The site on this C1q domain-containing protein from the Bacillus cereus group is a stretch of strands and loops where aromatic and aliphatic side chains lie among threonines, asparagines and glutamates. A binder has to cover the nonpolar surface while accommodating polar groups that would otherwise bond to water.

Target sequence: MIQSAFRATINQSQTIGTTFTKVLFPQELFDLNNEYNPATSTFVPAQRGVYLVQATISITQSGATTSGTNLEIWVNGNAVAVETESVPIDAPLVNTITVSAILSLFGGNTVEIFAFNLPVSLNTLKDIAFVHFEAARFPSPTE

Starting design, a helical minibinder of 77 residues: ESELSKAVKQLVKNQIERLKKHKGGDEPNLESVYKRLKNFLKKFFKKTGPKGFEEVLKDFEKIFRKEAKKKGFSFFQ

Predicted complex (target, then binder):
Amino acid sequence: MIQSAFRATINQSQTIGTTFTKVLFPQELFDLNNEYNPATSTFVPAQRGVYLVQATISITQSGATTSGTNLEIWVNGNAVAVETESVPIDAPLVNTITVSAILSLFGGNTVEIFAFNLPVSLNTLKDIAFVHFEAARFPSPTE
Amino acid sequence: ESELSKAVKQLVKNQIERLKKHKGGDEPNLESVYKRLKNFLKKFFKKTGPKGFEEVLKDFEKIFRKEAKKKGFSFFQ
Repeated sequence: MIQSAFRATINQSQTIGTTFTKVLFPQELFDLNNEYNPATSTFVPAQRGVYLVQATISITQSGATTSGTNLEIWVNGNAVAVETESVPIDAPLVNTITVSAILSLFGGNTVEIFAFNLPVSLNTLKDIAFVHFEAARFPSPTE
Repeated sequence: ESELSKAVKQLVKNQIERLKKHKGGDEPNLESVYKRLKNFLKKFFKKTGPKGFEEVLKDFEKIFRKEAKKKGFSFFQ
């Protein structure tokens, strides 16, 4: 029985810049099929299949200006899912943004999370509740 | 030049450079980058009012086409 799933987080705040920034999740909670590389924060499925892929980040507000955050799932360097949140200057101190997709992937595909903030860089929170990246394979053809 | 305009210009340049270096950087990927950035700016702009940001959006479209042409991408949009 093929078991393909992972979940990862970060235990330090990360700065998300004003250009596309790879979101890092170096703290692996589990990886059932050794498909997640925490050193590169990259998921590489071993088999073709249908996968649920999700990522959440939580961004602290600067309080200095209205800002916007873009969060994307990239497969082989191309965006396949996008979530966008714009936040007024007087918004709550923390905004949580989730991007998710059900994806048809081939073995060896690279899956990464990218984000940017405009007009200024902002910091993520840390810990599993606020920042996480995960995927799981549905029962699906391998061909 | 505003802080937003500078950040948008840098974002555009970085993405087009990445697409040029990527072996699969073709016209569909370029269009995807353009549309995602434009949609982000439109959503951001809706929150801050119409006047100044219409010019930023026009500038974005001009800058994007200029940078894409510099890197050898065609632009049929």

All structures and binding changes here are computed, and none is confirmed by measurement. Each candidate is made from the template, the best design so far.

## Candidate 1: L4G/R18Y

In the binder's first helix, Leu4 rests on target Leu118 and Pro119, while Arg18 lies against target Trp74 and hydrogen-bonds to the Gly77 backbone. For binding to the target, L4G/R18Y is predicted to be detrimental. No reliable pose emerges. Lost leucine packing or a lost arginine hydrogen bond could be responsible.

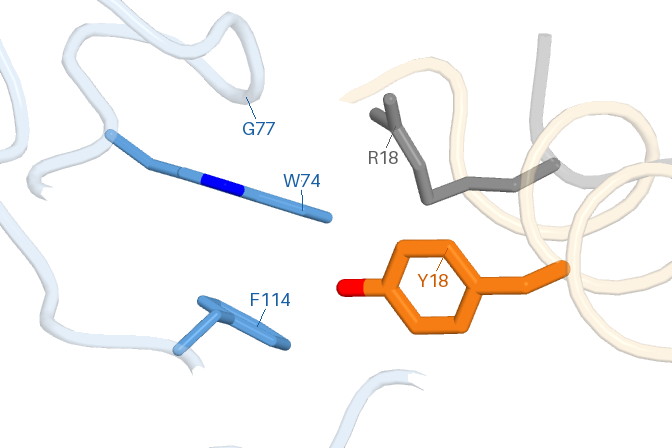
R18Y near target Trp74 and Gly77, with the old side chain gray, the new one orange and target residues blue. These views use one predicted model apiece and draw its polar contacts as dashes; the text follows the consensus of the predictions, so the two can differ.

## Candidate 2: F40Y/T48Y

In the binder's second helix, Phe40 covers target Gly68, Thr69, Asn70, Thr84, Phe116 and Leu118, and Thr48 meets target Thr66. F40Y/T48Y is likely a large setback for predicted binding. The binder cannot be placed with confidence. Burying a hydroxyl at 40 or adding bulk at 48 may be costly.

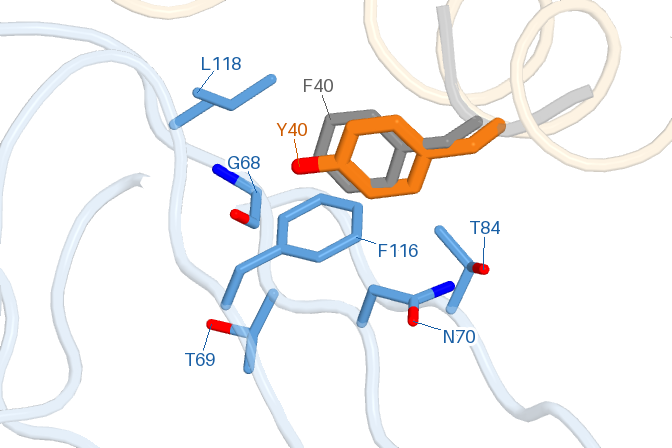
F40Y among target Gly68, Asn70, Thr84, Phe116 and Leu118.

## Candidate 3: L4V/K43H

Binder Leu4 touches target Leu118 and Pro119, and Lys43, in the second helix, leans on target Thr84. Predicted affinity after L4V/K43H stands below that of the template. The new contacts are uncertain, though either shorter side chain might fail to reach its partners.

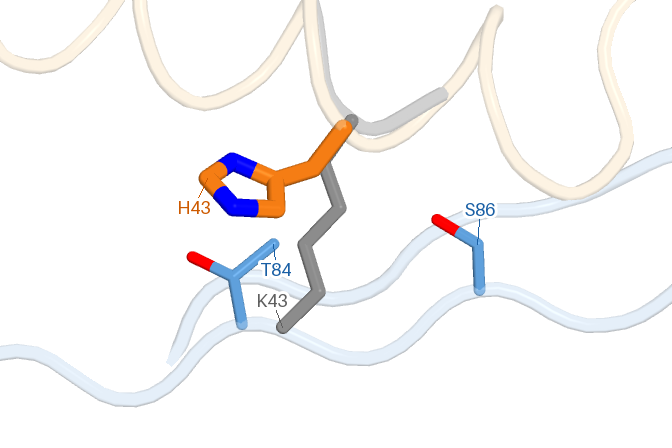
K43H beside target Thr84 and Ser86.

## Candidate 4: R36Y/F44L

On the second helix, binder Arg36 forms a salt bridge with target Glu72 and touches Ala79 and Val82, while binder Phe44 lies over target Thr66, Ser67 and Gly68. Modelled binding after R36Y/F44L is far worse than that of the template. There is no dependable pose. The pair removes both a positive charge and the ring at 44, and their effects cannot be separated here.

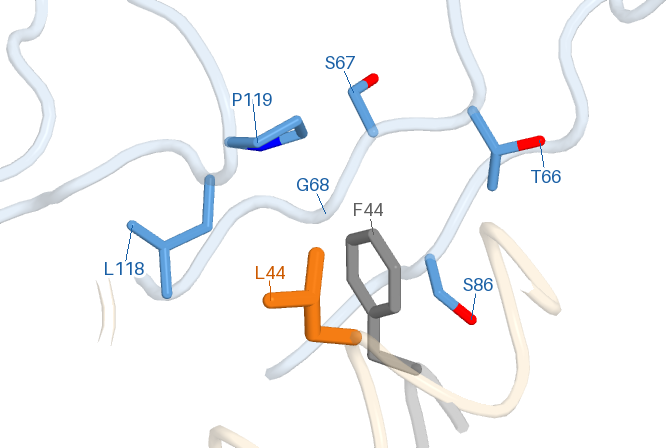
F44L, laid onto the template's pose, near target Thr66, Ser67 and Gly68.

## Candidate 5: L11Y

Binder Leu11, in the first helix, sits against target Thr19, Phe20 and Phe116. The model says L11Y greatly weakens the interface. The arrangement of the complex is unresolved, but tyrosine is plausibly too large or too polar for the space leucine fills.

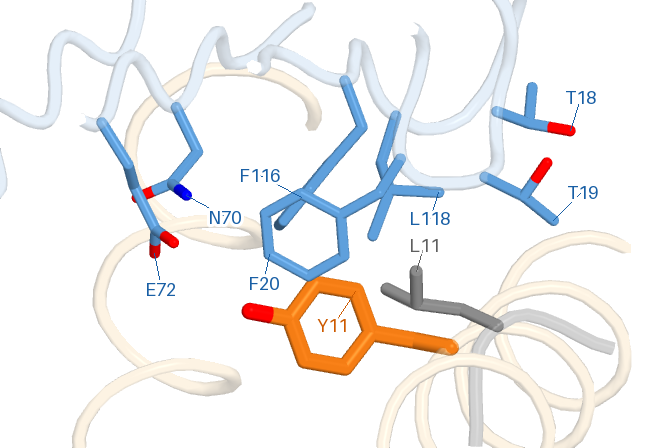
L11Y, superposed on the template's pose, by target Thr19, Phe20 and Phe116.

## Candidate 6: Q15E

A helical turn further along, binder Gln15 touches target Phe20. For binding, Q15E is computed to be beneficial, and it enters the template. Glu15 keeps that contact, and binder Lys47 now reaches target Ser86. The new charge makes no salt bridge with the target, so the local contacts do not explain the gain.

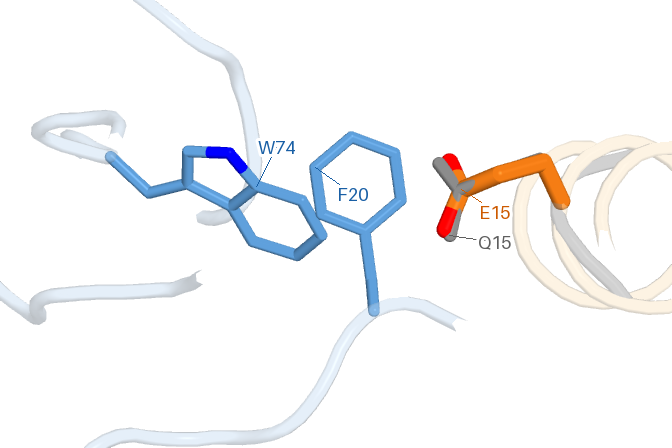
Q15E beside target Phe20 and Trp74.

## Candidate 7: F44Y

In this template, binder Phe44 contacts target Thr66, Ser67 and Pro119. F44Y is likely an improvement in predicted binding and is carried forward. Tyr44 stays against target Thr66 and Ser67 and hydrogen-bonds to the Thr66 backbone. The hydroxyl probably helps by satisfying a backbone group while the ring continues to pack.

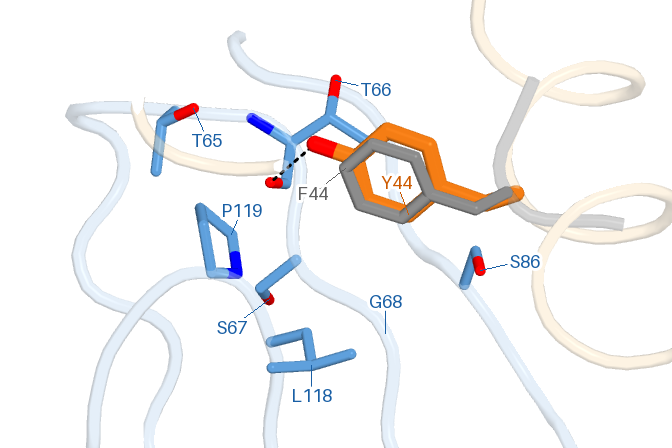
F44Y with target Thr66, Ser67 and Pro119.

## Candidate 8: N29K

Binder Asn29, in the second helix, hydrogen-bonds to target Asn78. Expected affinity after N29K stands about level with that of the template, which keeps Asn29. Lys29 rests against target Asn78 without the hydrogen bond, suggesting that the bond is worth little or that packing compensates.

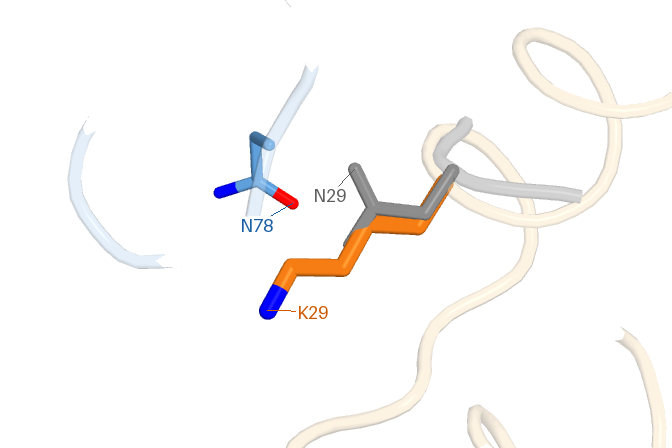
N29K next to target Asn78.

## Candidate 9: F40G

Binder Phe40 now spans target Gly68, Thr69, Thr84, Phe116 and Leu118. Computed binding after F40G is far worse than that of the template. No trustworthy pose results. Glycine presumably leaves this broad patch uncovered and may also loosen the helix.

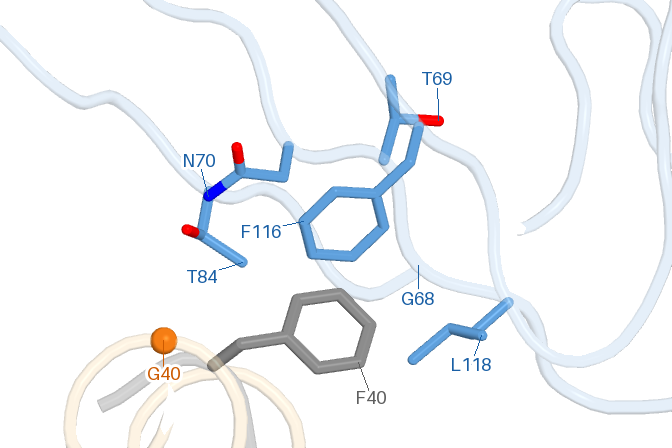
F40G opposite target Gly68, Thr69, Thr84, Phe116 and Leu118.

## Candidate 10: L11S

Binder Leu11 nestles among target Thr19, Phe20, Phe116 and Leu118. The model says L11S severely weakens the interface. Ser11 only grazes target Thr18 and Thr19. Since both tyrosine and serine fare badly, the position seems to need a medium-sized nonpolar side chain against the two target rings.

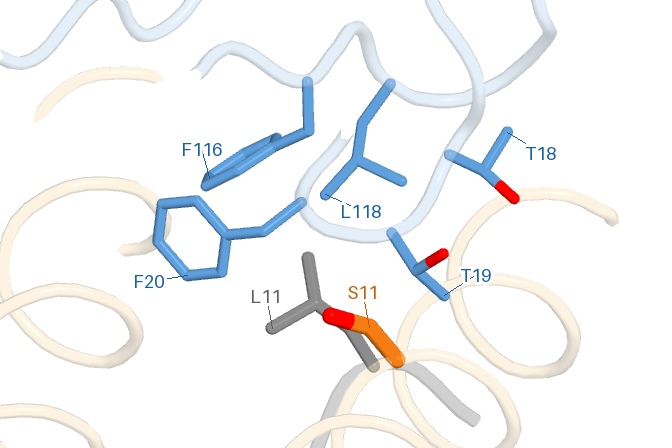
L11S near target Thr18, Thr19, Phe20 and Phe116.

## Candidate 11: E15L

Binder Glu15 lies against target Phe20. For binding, E15L is predicted to be strongly detrimental. With no reliable pose, contacts cannot explain this. Glutamine and glutamate both do better than leucine, so a polar tip may suit this position despite its aromatic neighbour.

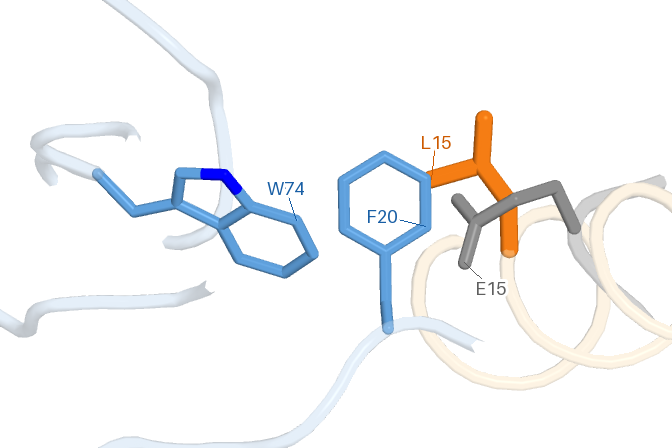
E15L beside target Phe20 and Trp74.

## Candidate 12: L11G/N14S

Binder Leu11 contacts target Thr19, Phe20, Phe116 and Leu118, and Asn14, on the same helix, shares target Thr19. L11G/N14S is likely a major setback for modelled binding. Ser14 still meets target Thr19, but Gly11 merely brushes it. Binder Ala7 gains target Thr18, while binder Lys47 loses target Ser86. The result with L11S makes the missing leucine the likelier cause, although Ser14 is not tested alone.

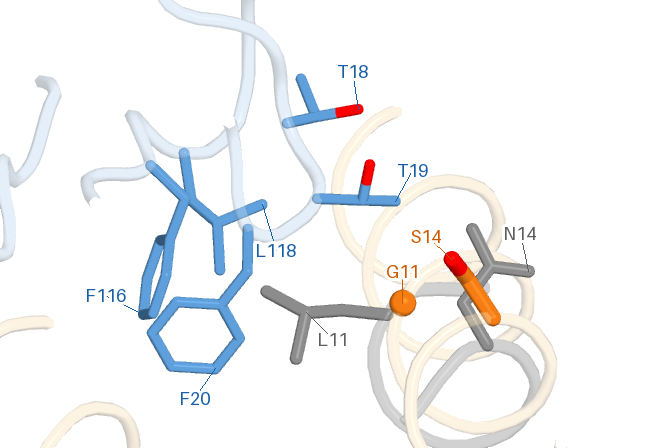
L11G/N14S with target Thr19, Phe20, Phe116 and Leu118.

## Candidate 13: R36Y

Binder Arg36 pairs with target Glu72 and runs along Ala79 and Val82. Predicted affinity after R36Y alone stands far below that of the template. The pose is uncertain, but a neutral ring cannot supply the salt bridge. This replacement could account for candidate 4, leaving the effect of F44L unknown.

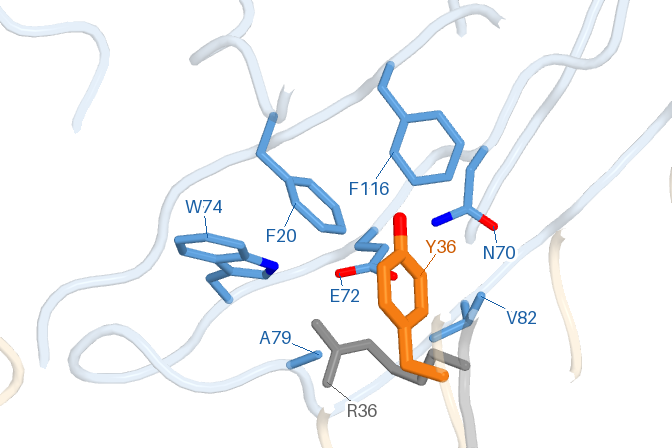
R36Y, laid onto the template's pose, near target Glu72, Ala79 and Val82.

## Candidate 14: R36E

This replacement reverses the charge of binder Arg36, which faces target Glu72, Ala79 and Val82. Expected binding after R36E is far worse than that of the template. No convincing pose is found. The two carboxylates may repel, but the loss of the salt bridge is the explanation that also fits tyrosine.

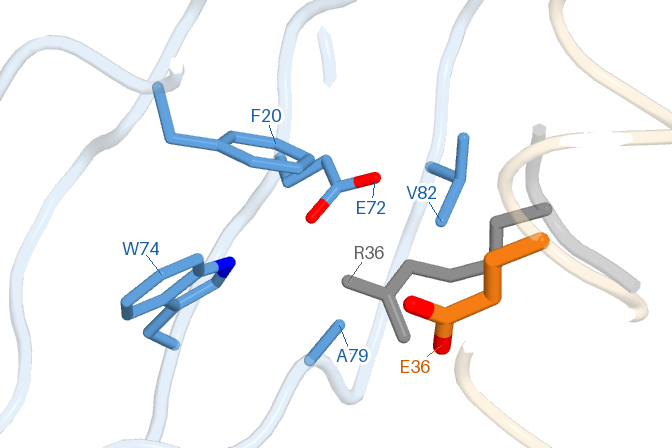
R36E, superposed on the template's pose, near target Glu72, Ala79 and Val82.

## Candidate 15: P50E/E54D

Neither Pro50, in a binder loop, nor Glu54, in its third helix, has a steady target contact. The model says P50E/E54D strengthens the interface, and both replacements join the template. Glu50 touches and hydrogen-bonds to target Thr66, while Asp54 makes no lasting contact. Binder Tyr44 gives up its bond to the Thr66 backbone and gains packing against target Gly68, Ser86 and Pro119. The new loop contact is a plausible cause, though neither replacement is isolated.

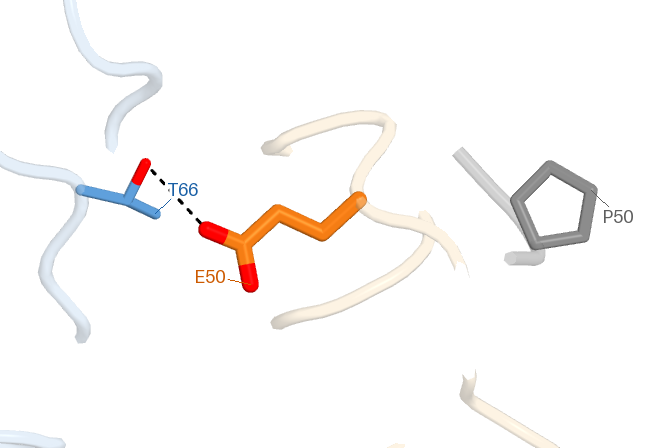
P50E beside target Thr66, with the old binder laid onto the new pose.

## Candidate 16: N14T/K23F

In the binder's first helix, Asn14 touches target Thr19, and Lys23 has no regular partner on the target. For binding, N14T/K23F is predicted to be beneficial, and the pair is kept. Thr14 stays on target Thr19, Phe23 settles against target Gly77 and Asn78, and binder Leu37 regains contact with target Phe20. The ring may usefully extend the interface, but threonine could also contribute.

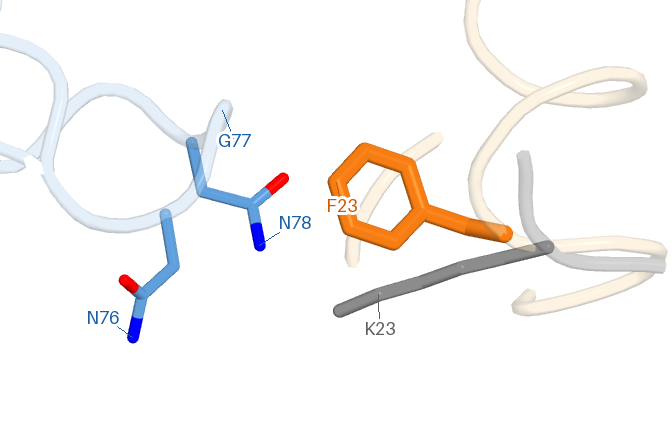
K23F by target Asn76, Gly77 and Asn78.

## Candidate 17: E50D

Binder Glu50 rests on target Thr66 and hydrogen-bonds to it. E50D is likely a setback for predicted binding. Asp50 has no steady target contact, probably because it is one methylene too short. Binder Tyr44 shifts its hydrogen bond with target Thr66 to that residue's backbone and packs against it, and binder Glu3 picks up target Val120, apparently without making up the loss.

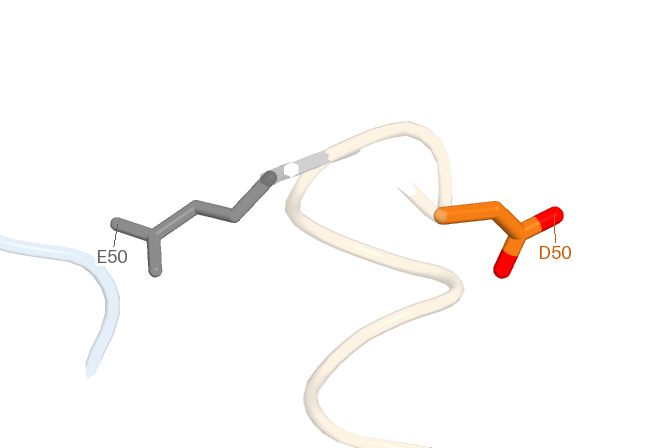
E50D, with the old binder laid onto the new pose.

## Candidate 18: A7S/R18S

In the first helix, binder Ala7 skims target Thr18, Leu118 and Pro119, while binder Arg18 lies on target Trp74 and bonds to the Gly77 backbone. Computed affinity after A7S/R18S stands below that of the template. Ser7 meets target Pro119 and hydrogen-bonds to its backbone, but Ser18 holds no contact. Losing arginine probably outweighs the new bond, which would agree with candidate 1.

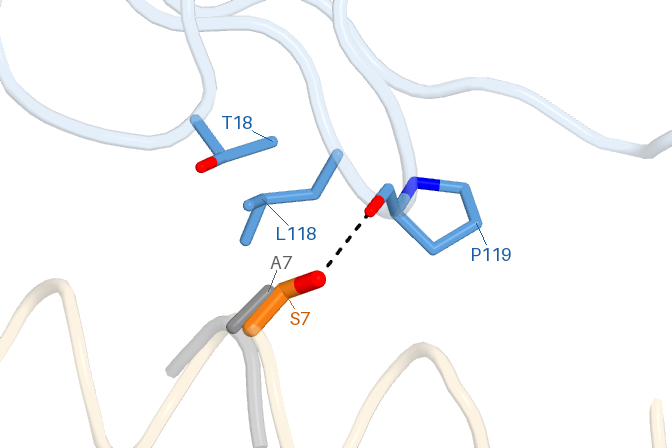
A7S near target Thr18, Leu118 and Pro119.

## The resulting design

The best design is candidate 16, which carries N14T/Q15E/K23F/F44Y/P50E/E54D. Its predicted binding is far better than that of the start, and its interface is modelled with confidence.

Final sequence: ESELSKAVKQLVKTEIERLKKHFGGDEPNLESVYKRLKNFLKKYFKKTGEKGFDEVLKDFEKIFRKEAKKKGFSFFQ

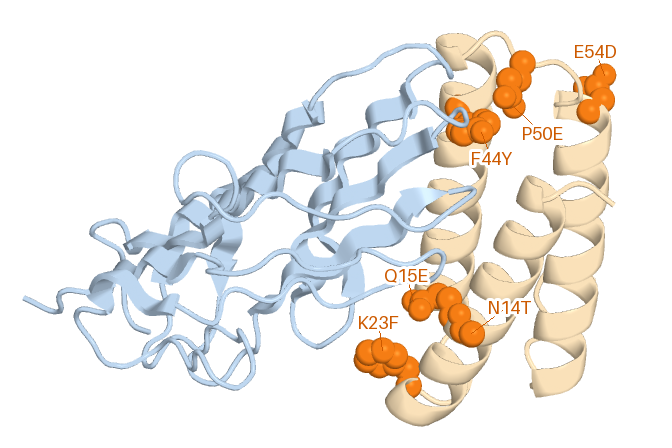
The whole final complex, with the target pale blue, the binder pale orange and side chains that differ from the start as orange spheres.

## What this target wants

The predictions favor a nonpolar centre with a salt bridge beside it. The binder needs a leucine-sized side chain at 11 against target Phe20 and Phe116, a phenyl ring at 40 over target Gly68, Phe116 and Leu118, and arginine at 36 facing target Glu72.

Around that centre, they favor glutamate at binder position 15, and tyrosine at 44 and glutamate at 50 to hydrogen-bond with target Thr66. Binder Leu4, Arg18 and Phe23 also look useful, though the evidence comes only from paired replacements. Position 29 accepts asparagine or lysine.

They argue against shrinking binder residues 11 or 40, putting tyrosine at 11, replacing Arg36 with a neutral ring or an acid, and shortening Glu50. They also disfavor leucine at 15, even though it would face an aromatic ring.